Client: What stands out about this site?

Consultant: A loop methionine, which the starting antibody surrounds with side chains from both variable domains. It belongs to a Bradyrhizobium HicA family toxin, from a type II toxin-antitoxin system. Every structure and outcome here is a computational prediction, with no experimental measurement behind it.

Client: These are the sequences.

Target: MSQIDKLKDSFGDCRGTYRYRDFERLITAMGFAQLRAGKTGGSRRKFMHGMTKSMIFLDEPHDGEMRPAMVRRLQEQLENLGLL

Starting antibody Fv: VH: DVQLQESGPSLVKPSQTLSLTCSVTGDSLTIYLLSWIRKFPGNRLEYMGYVDYSGRTNYNPSLKSRISITRDTSKNQYYLDLNSVTTEDTATYYCANSNFDYWGQGTLVTVSA VL: DIVLTQSPATLSVTPGNSVSLSCRASQSVDIFLHWYQQKSHESPRLLIKYISQSQSGIPSRFSGSGSGTDFTLSINSVETEDFGMYFCQQHDGSTPTFGGGTKLEIK

In silico complex, binder last:
Amino acid sequence: MSQIDKLKDSFGDCRGTYRYRDFERLITAMGFAQLRAGKTGGSRRKFMHGMTKSMIFLDEPHDGEMRPAMVRRLQEQLENLGLL
Amino acid sequence: DVQLQESGPSLVKPSQTLSLTCSVTGDSLTIYLLSWIRKFPGNRLEYMGYVDYSGRTNYNPSLKSRISITRDTSKNQYYLDLNSVTTEDTATYYCANSNFDYWGQGTLVTVSA
Amino acid sequence: DIVLTQSPATLSVTPGNSVSLSCRASQSVDIFLHWYQQKSHESPRLLIKYISQSQSGIPSRFSGSGSGTDFTLSINSVETEDFGMYFCQQHDGSTPTFGGGTKLEIK
Repeated sequence: MSQIDKLKDSFGDCRGTYRYRDFERLITAMGFAQLRAGKTGGSRRKFMHGMTKSMIFLDEPHDGEMRPAMVRRLQEQLENLGLL
Repeated sequence: DVQLQESGPSLVKPSQTLSLTCSVTGDSLTIYLLSWIRKFPGNRLEYMGYVDYSGRTNYNPSLKSRISITRDTSKNQYYLDLNSVTTEDTATYYCANSNFDYWGQGTLVTVSA
Repeated sequence: DIVLTQSPATLSVTPGNSVSLSCRASQSVDIFLHWYQQKSHESPRLLIKYISQSQSGIPSRFSGSGSGTDFTLSINSVETEDFGMYFCQQHDGSTPTFGGGTKLEIK
């Protein structure tokens, strides 16, 4: 099992909070890149997959921990993209 | 860290199928999408296509009728098949990850009668 | 396909001087423009990603700029190890494409 498969499994199986840094690693390994923040001043982040053009939007948590509702939404989004 | 390495024959005859393997070792944070690229004599680079985690592929339209990219998840290996080659397919073939920050060393394949 | 046109084809420079390498796209590539160095008998090395973001481990004398269709790789105070081929690459279109390259050589 590859290291990326382990990251994917841990995020896919998560039912609580999840570290933002680990999520960022996972989607970067999948091919997403953070686009420049247009207007700044908030925690909003925008990622685009360079090859497939799929988009991910989220608010970066101040304490580095993604809350369960955000985790669940992002799990569903990745599943809909065929990445989970 | 991730290491990629291409392997396969260095000489292929016209009309045959060119078959290459990309082997991935190490910490593979970058293998979610594996691409094949080739460099022709004269320094022209051509993107050939990819296979992603779910096995979906996307091919350069110029190669679409002749190319197949596949993977074996149990071996961390990725395969390139290019059918019906001609001398114009002589090139150095590379595999690379989705972010193009890891490339194999490249393997020269000569197509000659 | 999006055509990337690099100029000049060959750039002769004395070490210590600065240079700029041009890449122009046939249509907008948004932020999806990258720069690679390739020395003889080596694989391409990613230098700059997404127009201006330096890859980890790349000397600060390399920088990228531009937008839309017109992009530049700048090398301040060229060192002897910098000689070789430089390619731009886009993946905004359905098929990634590369420029024809600029050869950086000693004057």

How do they meet?

Consultant: I use H: for the heavy chain, L: for the light chain and no prefix for the target, numbering each sequentially. The methionine is M51, enclosed by H:L33, H:Y47, H:Y50, H:F100, L:H91 and L:P96. Elsewhere, H:Y32 rests on the helical A29 and M30, while L:F32 covers L35, M48 and G50.

Client: What happens with H:S54G+H:N99D?

Consultant: The modelled interface deteriorates sharply, and the binder cannot be placed reliably. H:S54 only grazes G82, but H:N99 in CDR-H3 hydrogen-bonds to the T28 backbone. Aspartate lacks asparagine's donor group, which could matter, though this step cannot separate the substitutions. The start remains the working design.

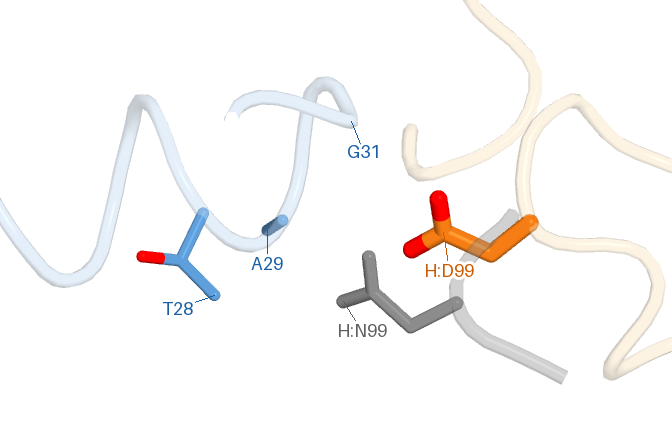
H:N99D near T28, A29 and G31, with the old side chain gray, the new one orange and target residues blue. Here and below, any dashes link polar atoms that lie close in one sampled model; the text counts only contacts that most of the models share.

Client: And H:F100W?

Consultant: It ranks about the same, so phenylalanine stays. Both rings lie against M51, as suits a flexible, nonpolar methionine side chain. The larger ring apparently fits but adds nothing useful.

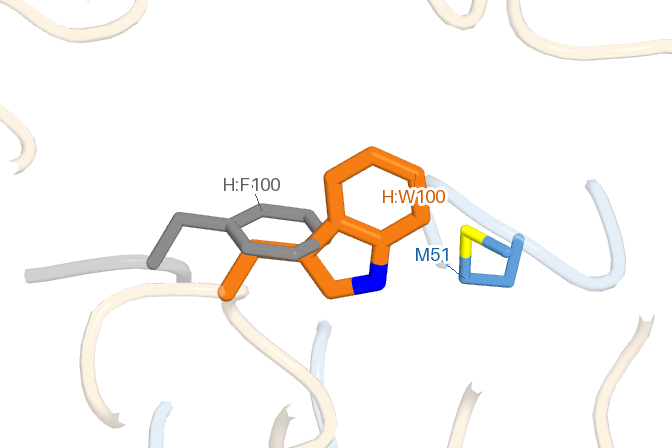
H:F100W beside M51.

Client: How does L:H91K fare?

Consultant: It is expected to hurt. This CDR-L3 histidine contacts G50 and M51, hydrogen-bonds to the G50 backbone and uses its own backbone to bond with K53. Lysine yields no dependable pose. A long, charged chain probably substitutes poorly for a compact ring here, especially near another lysine.

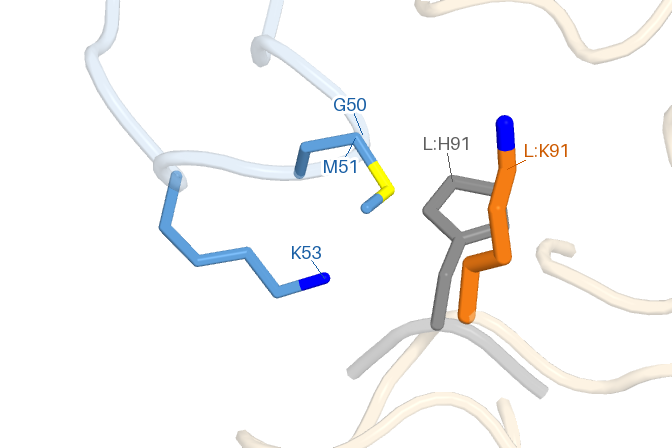
L:H91K with G50, M51 and K53.

Client: What about H:S28H+H:L29Y?

Consultant: The modelled interaction is essentially unchanged, and the pair is not kept. In CDR-H1, H:S28 has no consistent partner and H:L29 skims I4 and A29. The histidine merely brushes M1, S2 and D5, and the tyrosine D5 and A29, so the added bulk finds no firm contact.

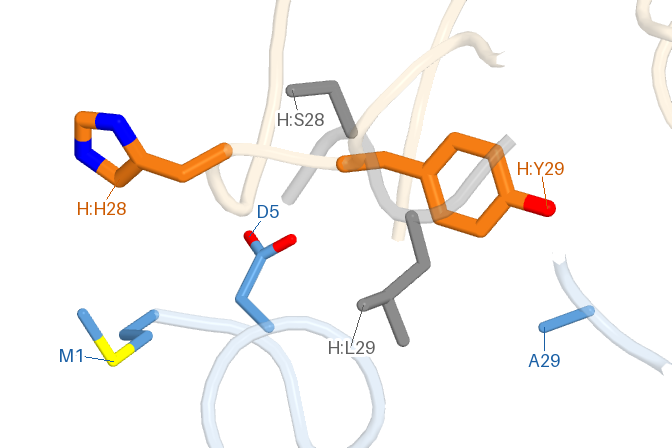
H:S28H+H:L29Y near M1, D5 and A29, with the old binder overlaid on the new pose.

Client: What does L:Q53F do?

Consultant: The design ranks far worse, and its placement becomes uncertain. This CDR-L2 glutamine has no lasting contact with the target, so the contacts do not explain the loss.

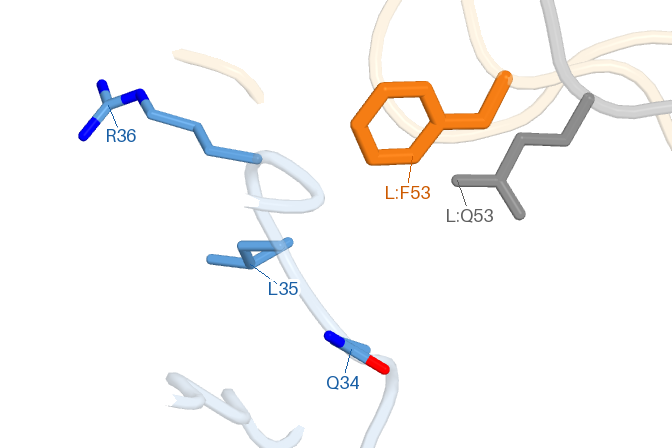
L:Q53F near Q34, L35 and R36.

Client: And H:N99H?

Consultant: The modelled interaction gets much weaker, with no trustworthy pose. Histidine can donate a hydrogen bond, but its ring may not reach the T28 backbone as the smaller amide does. Together with the aspartate variant, this suggests that the position needs both asparagine's shape and its chemistry.

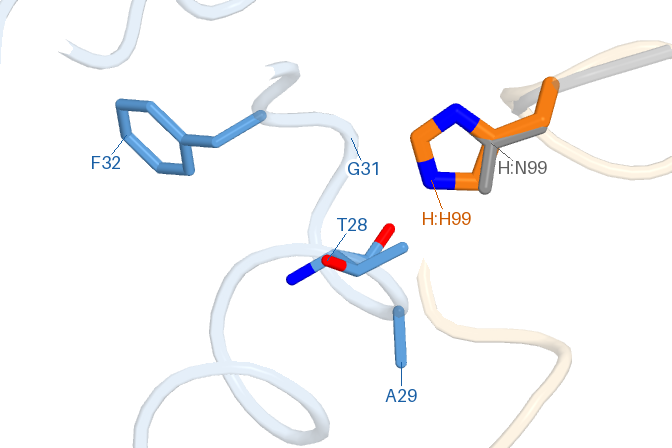
H:N99H overlaid on the earlier pose, near T28, A29, G31 and F32.

Client: How about H:Y53Q+L:F32Y?

Consultant: That pair ranks worse and leaves the pose unresolved. H:Y53 in CDR-H2 has only a glancing contact with L83, whereas L:F32 in CDR-L1 sits on L35, M48 and G50. A hydroxyl may be unwelcome on that nonpolar patch, but losing the heavy-chain ring could also be responsible.

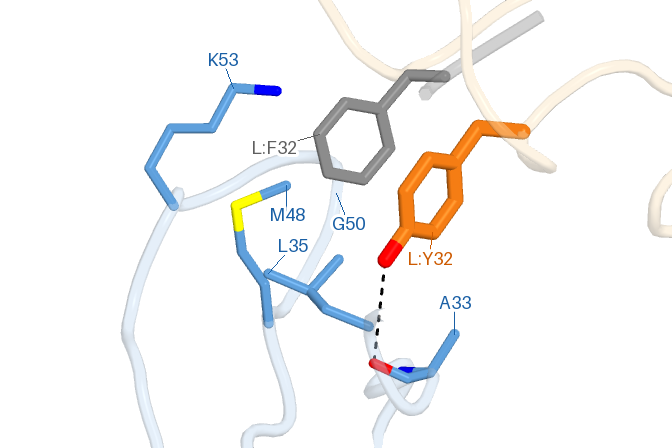
L:F32Y with A33, L35, M48, G50 and K53.

Client: What comes of H:T30M?

Consultant: The modelled interface deteriorates. The threonine just reaches A29, and methionine gives no reliable placement. So faint a contact explains little, although a short polar residue may suit this part of CDR-H1 better than a long nonpolar one.

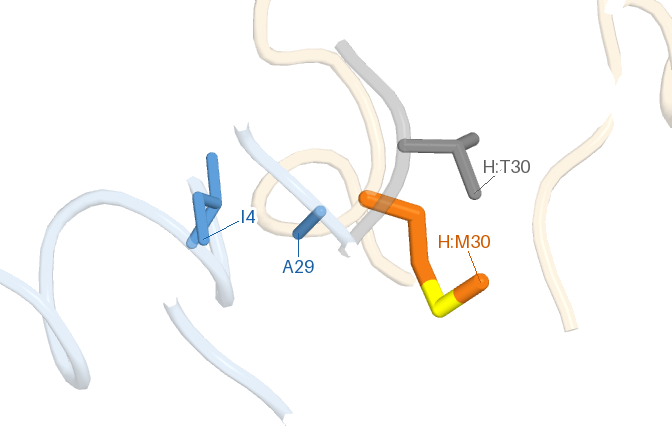
H:T30M overlaid on the earlier pose, near I4 and A29.

Client: And H:Y32W?

Consultant: The modelled interface improves, and this becomes the working design. Tyrosine covers A29 and M30. Tryptophan keeps these, extends to I4, L26 and L83, and hydrogen-bonds to the L83 backbone. Its broad indole seems well matched to this hydrophobic patch, with a ring NH to serve as donor. Nearby, H:S28 gains a hydrogen bond to S2, while H:T30 bonds to D5 and leans against K8.

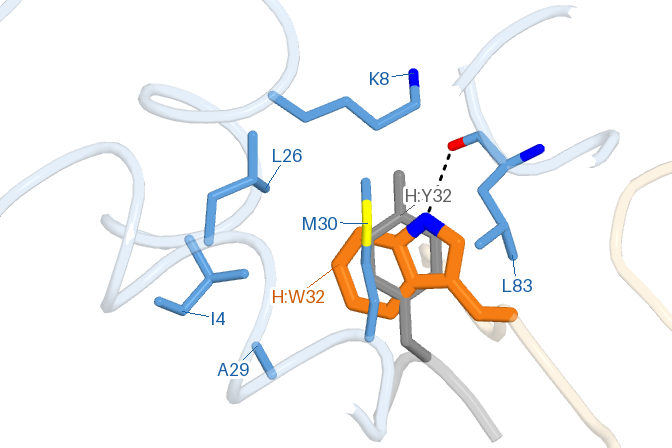
H:Y32W among I4, K8, L26, A29, M30 and L83.

Client: From there, what does H:S28F+H:S35Q do?

Consultant: It is expected to hurt badly, and no convincing pose emerges. Phenylalanine cannot make the serine's hydrogen bond to S2. H:S35 lies at the fringe of M51, where a longer glutamine might crowd the pocket. Either or both could account for the drop.

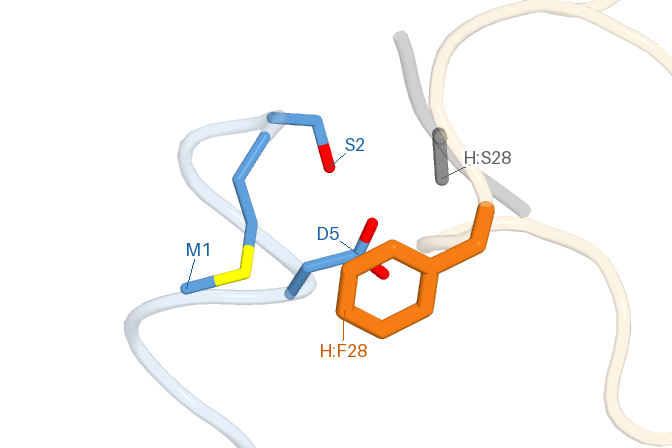
H:S28F overlaid on the earlier pose, near M1, S2 and D5.

Client: What about H:T30R+L:Y50P?

Consultant: The modelled interaction gets far weaker, and the pose is uncertain. Arginine replaces a threonine that bonds to D5 and contacts K8; it might pair with the aspartate, but brings positive charge toward the lysine. Proline removes the CDR-L2 ring resting on A33 and constrains the backbone. Their effects cannot be told apart.

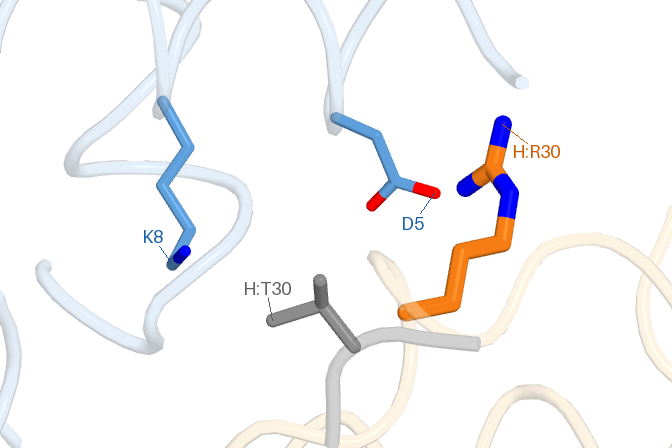
H:T30R overlaid on the earlier pose, near D5 and K8.

Client: And H:F100Y?

Consultant: It ranks far worse. Tyrosine still lies against M51, so the contacts offer no explanation. Since the larger tryptophan is tolerated in the starting design, I suspect the cost of burying a hydroxyl rather than size alone.

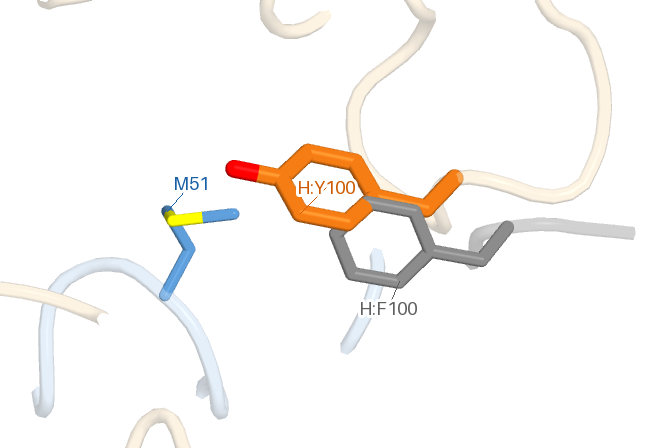
H:F100Y beside M51.

Client: How does L:D92L turn out?

Consultant: The modelled interaction gets stronger, so leucine joins the working design. The hydrogen bond to K53 survives because it comes from this CDR-L3 residue's backbone. H:Y50 gains contact with T52, while H:L33 loses contact with H49. Leucine shows no new contact of its own, so the reason is unclear, but shedding a charge near the nonpolar M48 may help.

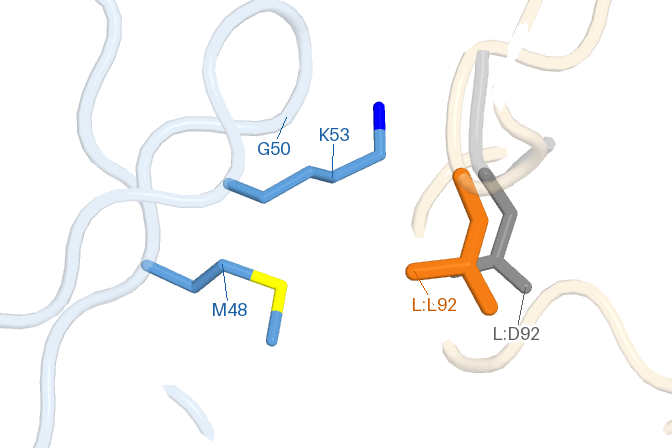
L:D92L with M48, G50 and K53.

Client: What happens with H:W32K?

Consultant: The modelled interface deteriorates. Lysine only grazes A29, giving up the indole's spread over I4, L26, M30 and L83 and its bond to the L83 backbone. H:N99 also loses its bond to T28. A slender, charged side chain seems unable to cover this patch as an aromatic ring does.

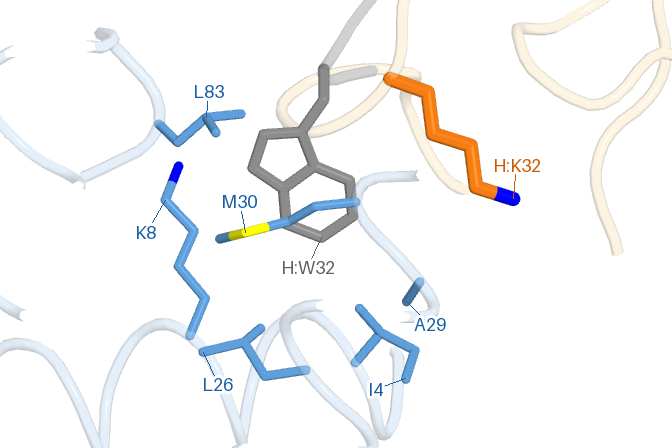
H:W32K among I4, K8, L26, A29, M30 and L83.

Client: And L:D30P?

Consultant: It ranks worse. Neither residue engages the target steadily, but L:F32 loses L35 and H:Y50 loses T52, while H:Y53 picks up L84. Proline may reshape CDR-L1 and shift how the binder sits.

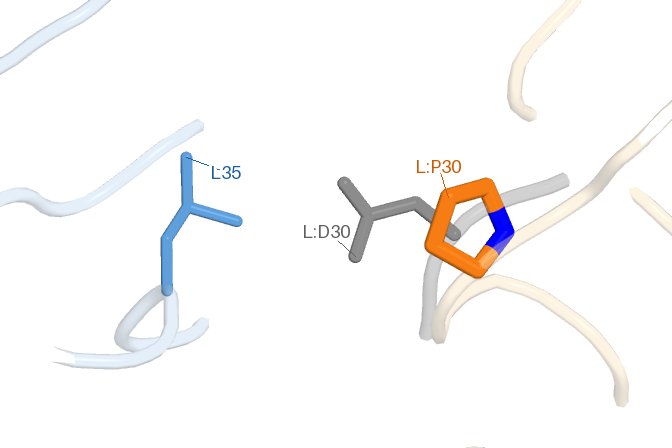
L:D30P near L35.

Client: What about H:S98T+L:L92F?

Consultant: The pair is expected to help, and both enter the working design. In CDR-H3, serine only skims M30 and M51, whereas threonine, with its extra methyl, settles against M30. Phenylalanine reaches M48, although position L:92 no longer makes the backbone bond to K53. Each adds nonpolar contact with a methionine, so neither can take sole credit.

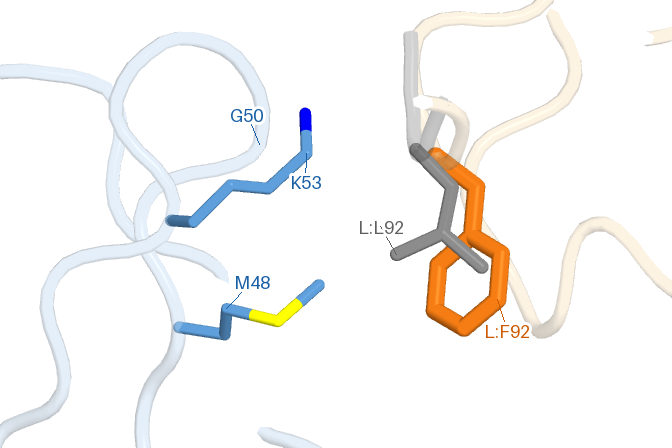
L:L92F with M48, G50 and K53.

Client: And H:L29I?

Consultant: The modelled interaction gets weaker. Leucine brushes D5, while isoleucine meets K8, and H:Y53 gains L81. However, H:T30 loses its bond to D5, H:W32 loses I4 and K8, and H:D27 comes close to the like-charged D5. Branching nearer the backbone may push CDR-H1 out of its favorable arrangement.

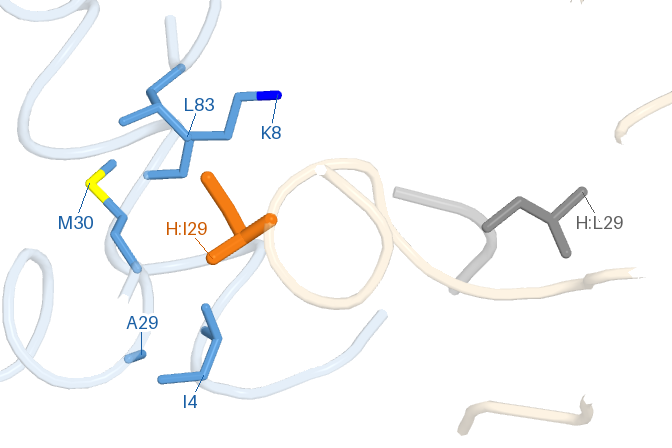
H:L29I near I4, K8, A29, M30 and L83, with the old binder overlaid on the new pose.

Client: Which design comes out best overall?

Consultant: The one carrying H:Y32W+H:S98T+L:D92F, the last reached by way of leucine. It ranks far better than the start, and its interface is predicted with confidence.

Final design: VH: DVQLQESGPSLVKPSQTLSLTCSVTGDSLTIWLLSWIRKFPGNRLEYMGYVDYSGRTNYNPSLKSRISITRDTSKNQYYLDLNSVTTEDTATYYCANTNFDYWGQGTLVTVSA VL: DIVLTQSPATLSVTPGNSVSLSCRASQSVDIFLHWYQQKSHESPRLLIKYISQSQSGIPSRFSGSGSGTDFTLSINSVETEDFGMYFCQQHFGSTPTFGGGTKLEIK

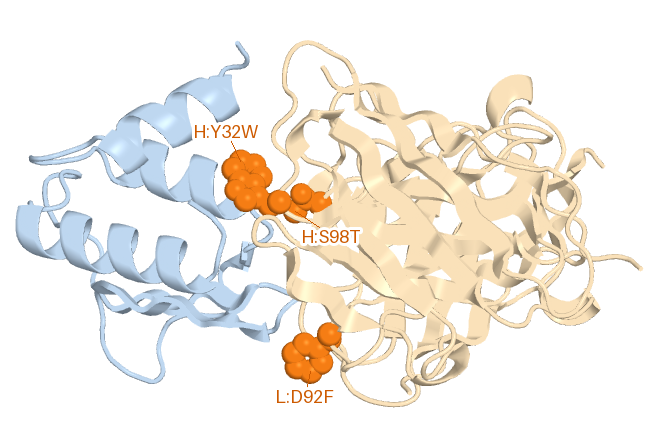
The whole final complex, with the target pale blue, the binder pale orange and side chains that differ from the start as orange spheres.

Client: So what does this target want from a binder?

Consultant: The predictions favor a largely nonpolar enclosure for M51, built from H:L33, H:Y47, H:Y50, H:F100, L:H91 and L:P96. They favor tryptophan at H:32 for the patch around I4, L26, A29, M30 and L83, with threonine at H:98 against M30. Phenylalanines at L:32 and L:92 cover M48, the former also reaching L35.

Around these contacts, the models favor well-placed hydrogen bonds. Small hydroxyl side chains at H:28 and H:30 serve S2 and D5, and asparagine at H:99 meets the T28 and A29 backbone. In the final model, H:Y53 also bonds to K8, H:R56 to the N80 and L81 backbone, and the backbones of L:H91 and L:G93 to K53.

The predictions argue against lysine at H:32 or L:91, tyrosine at H:100 and replacing H:N99. Positions with little or no contact also call for care, since H:L29I, L:D30P and L:Q53F are all expected to hurt.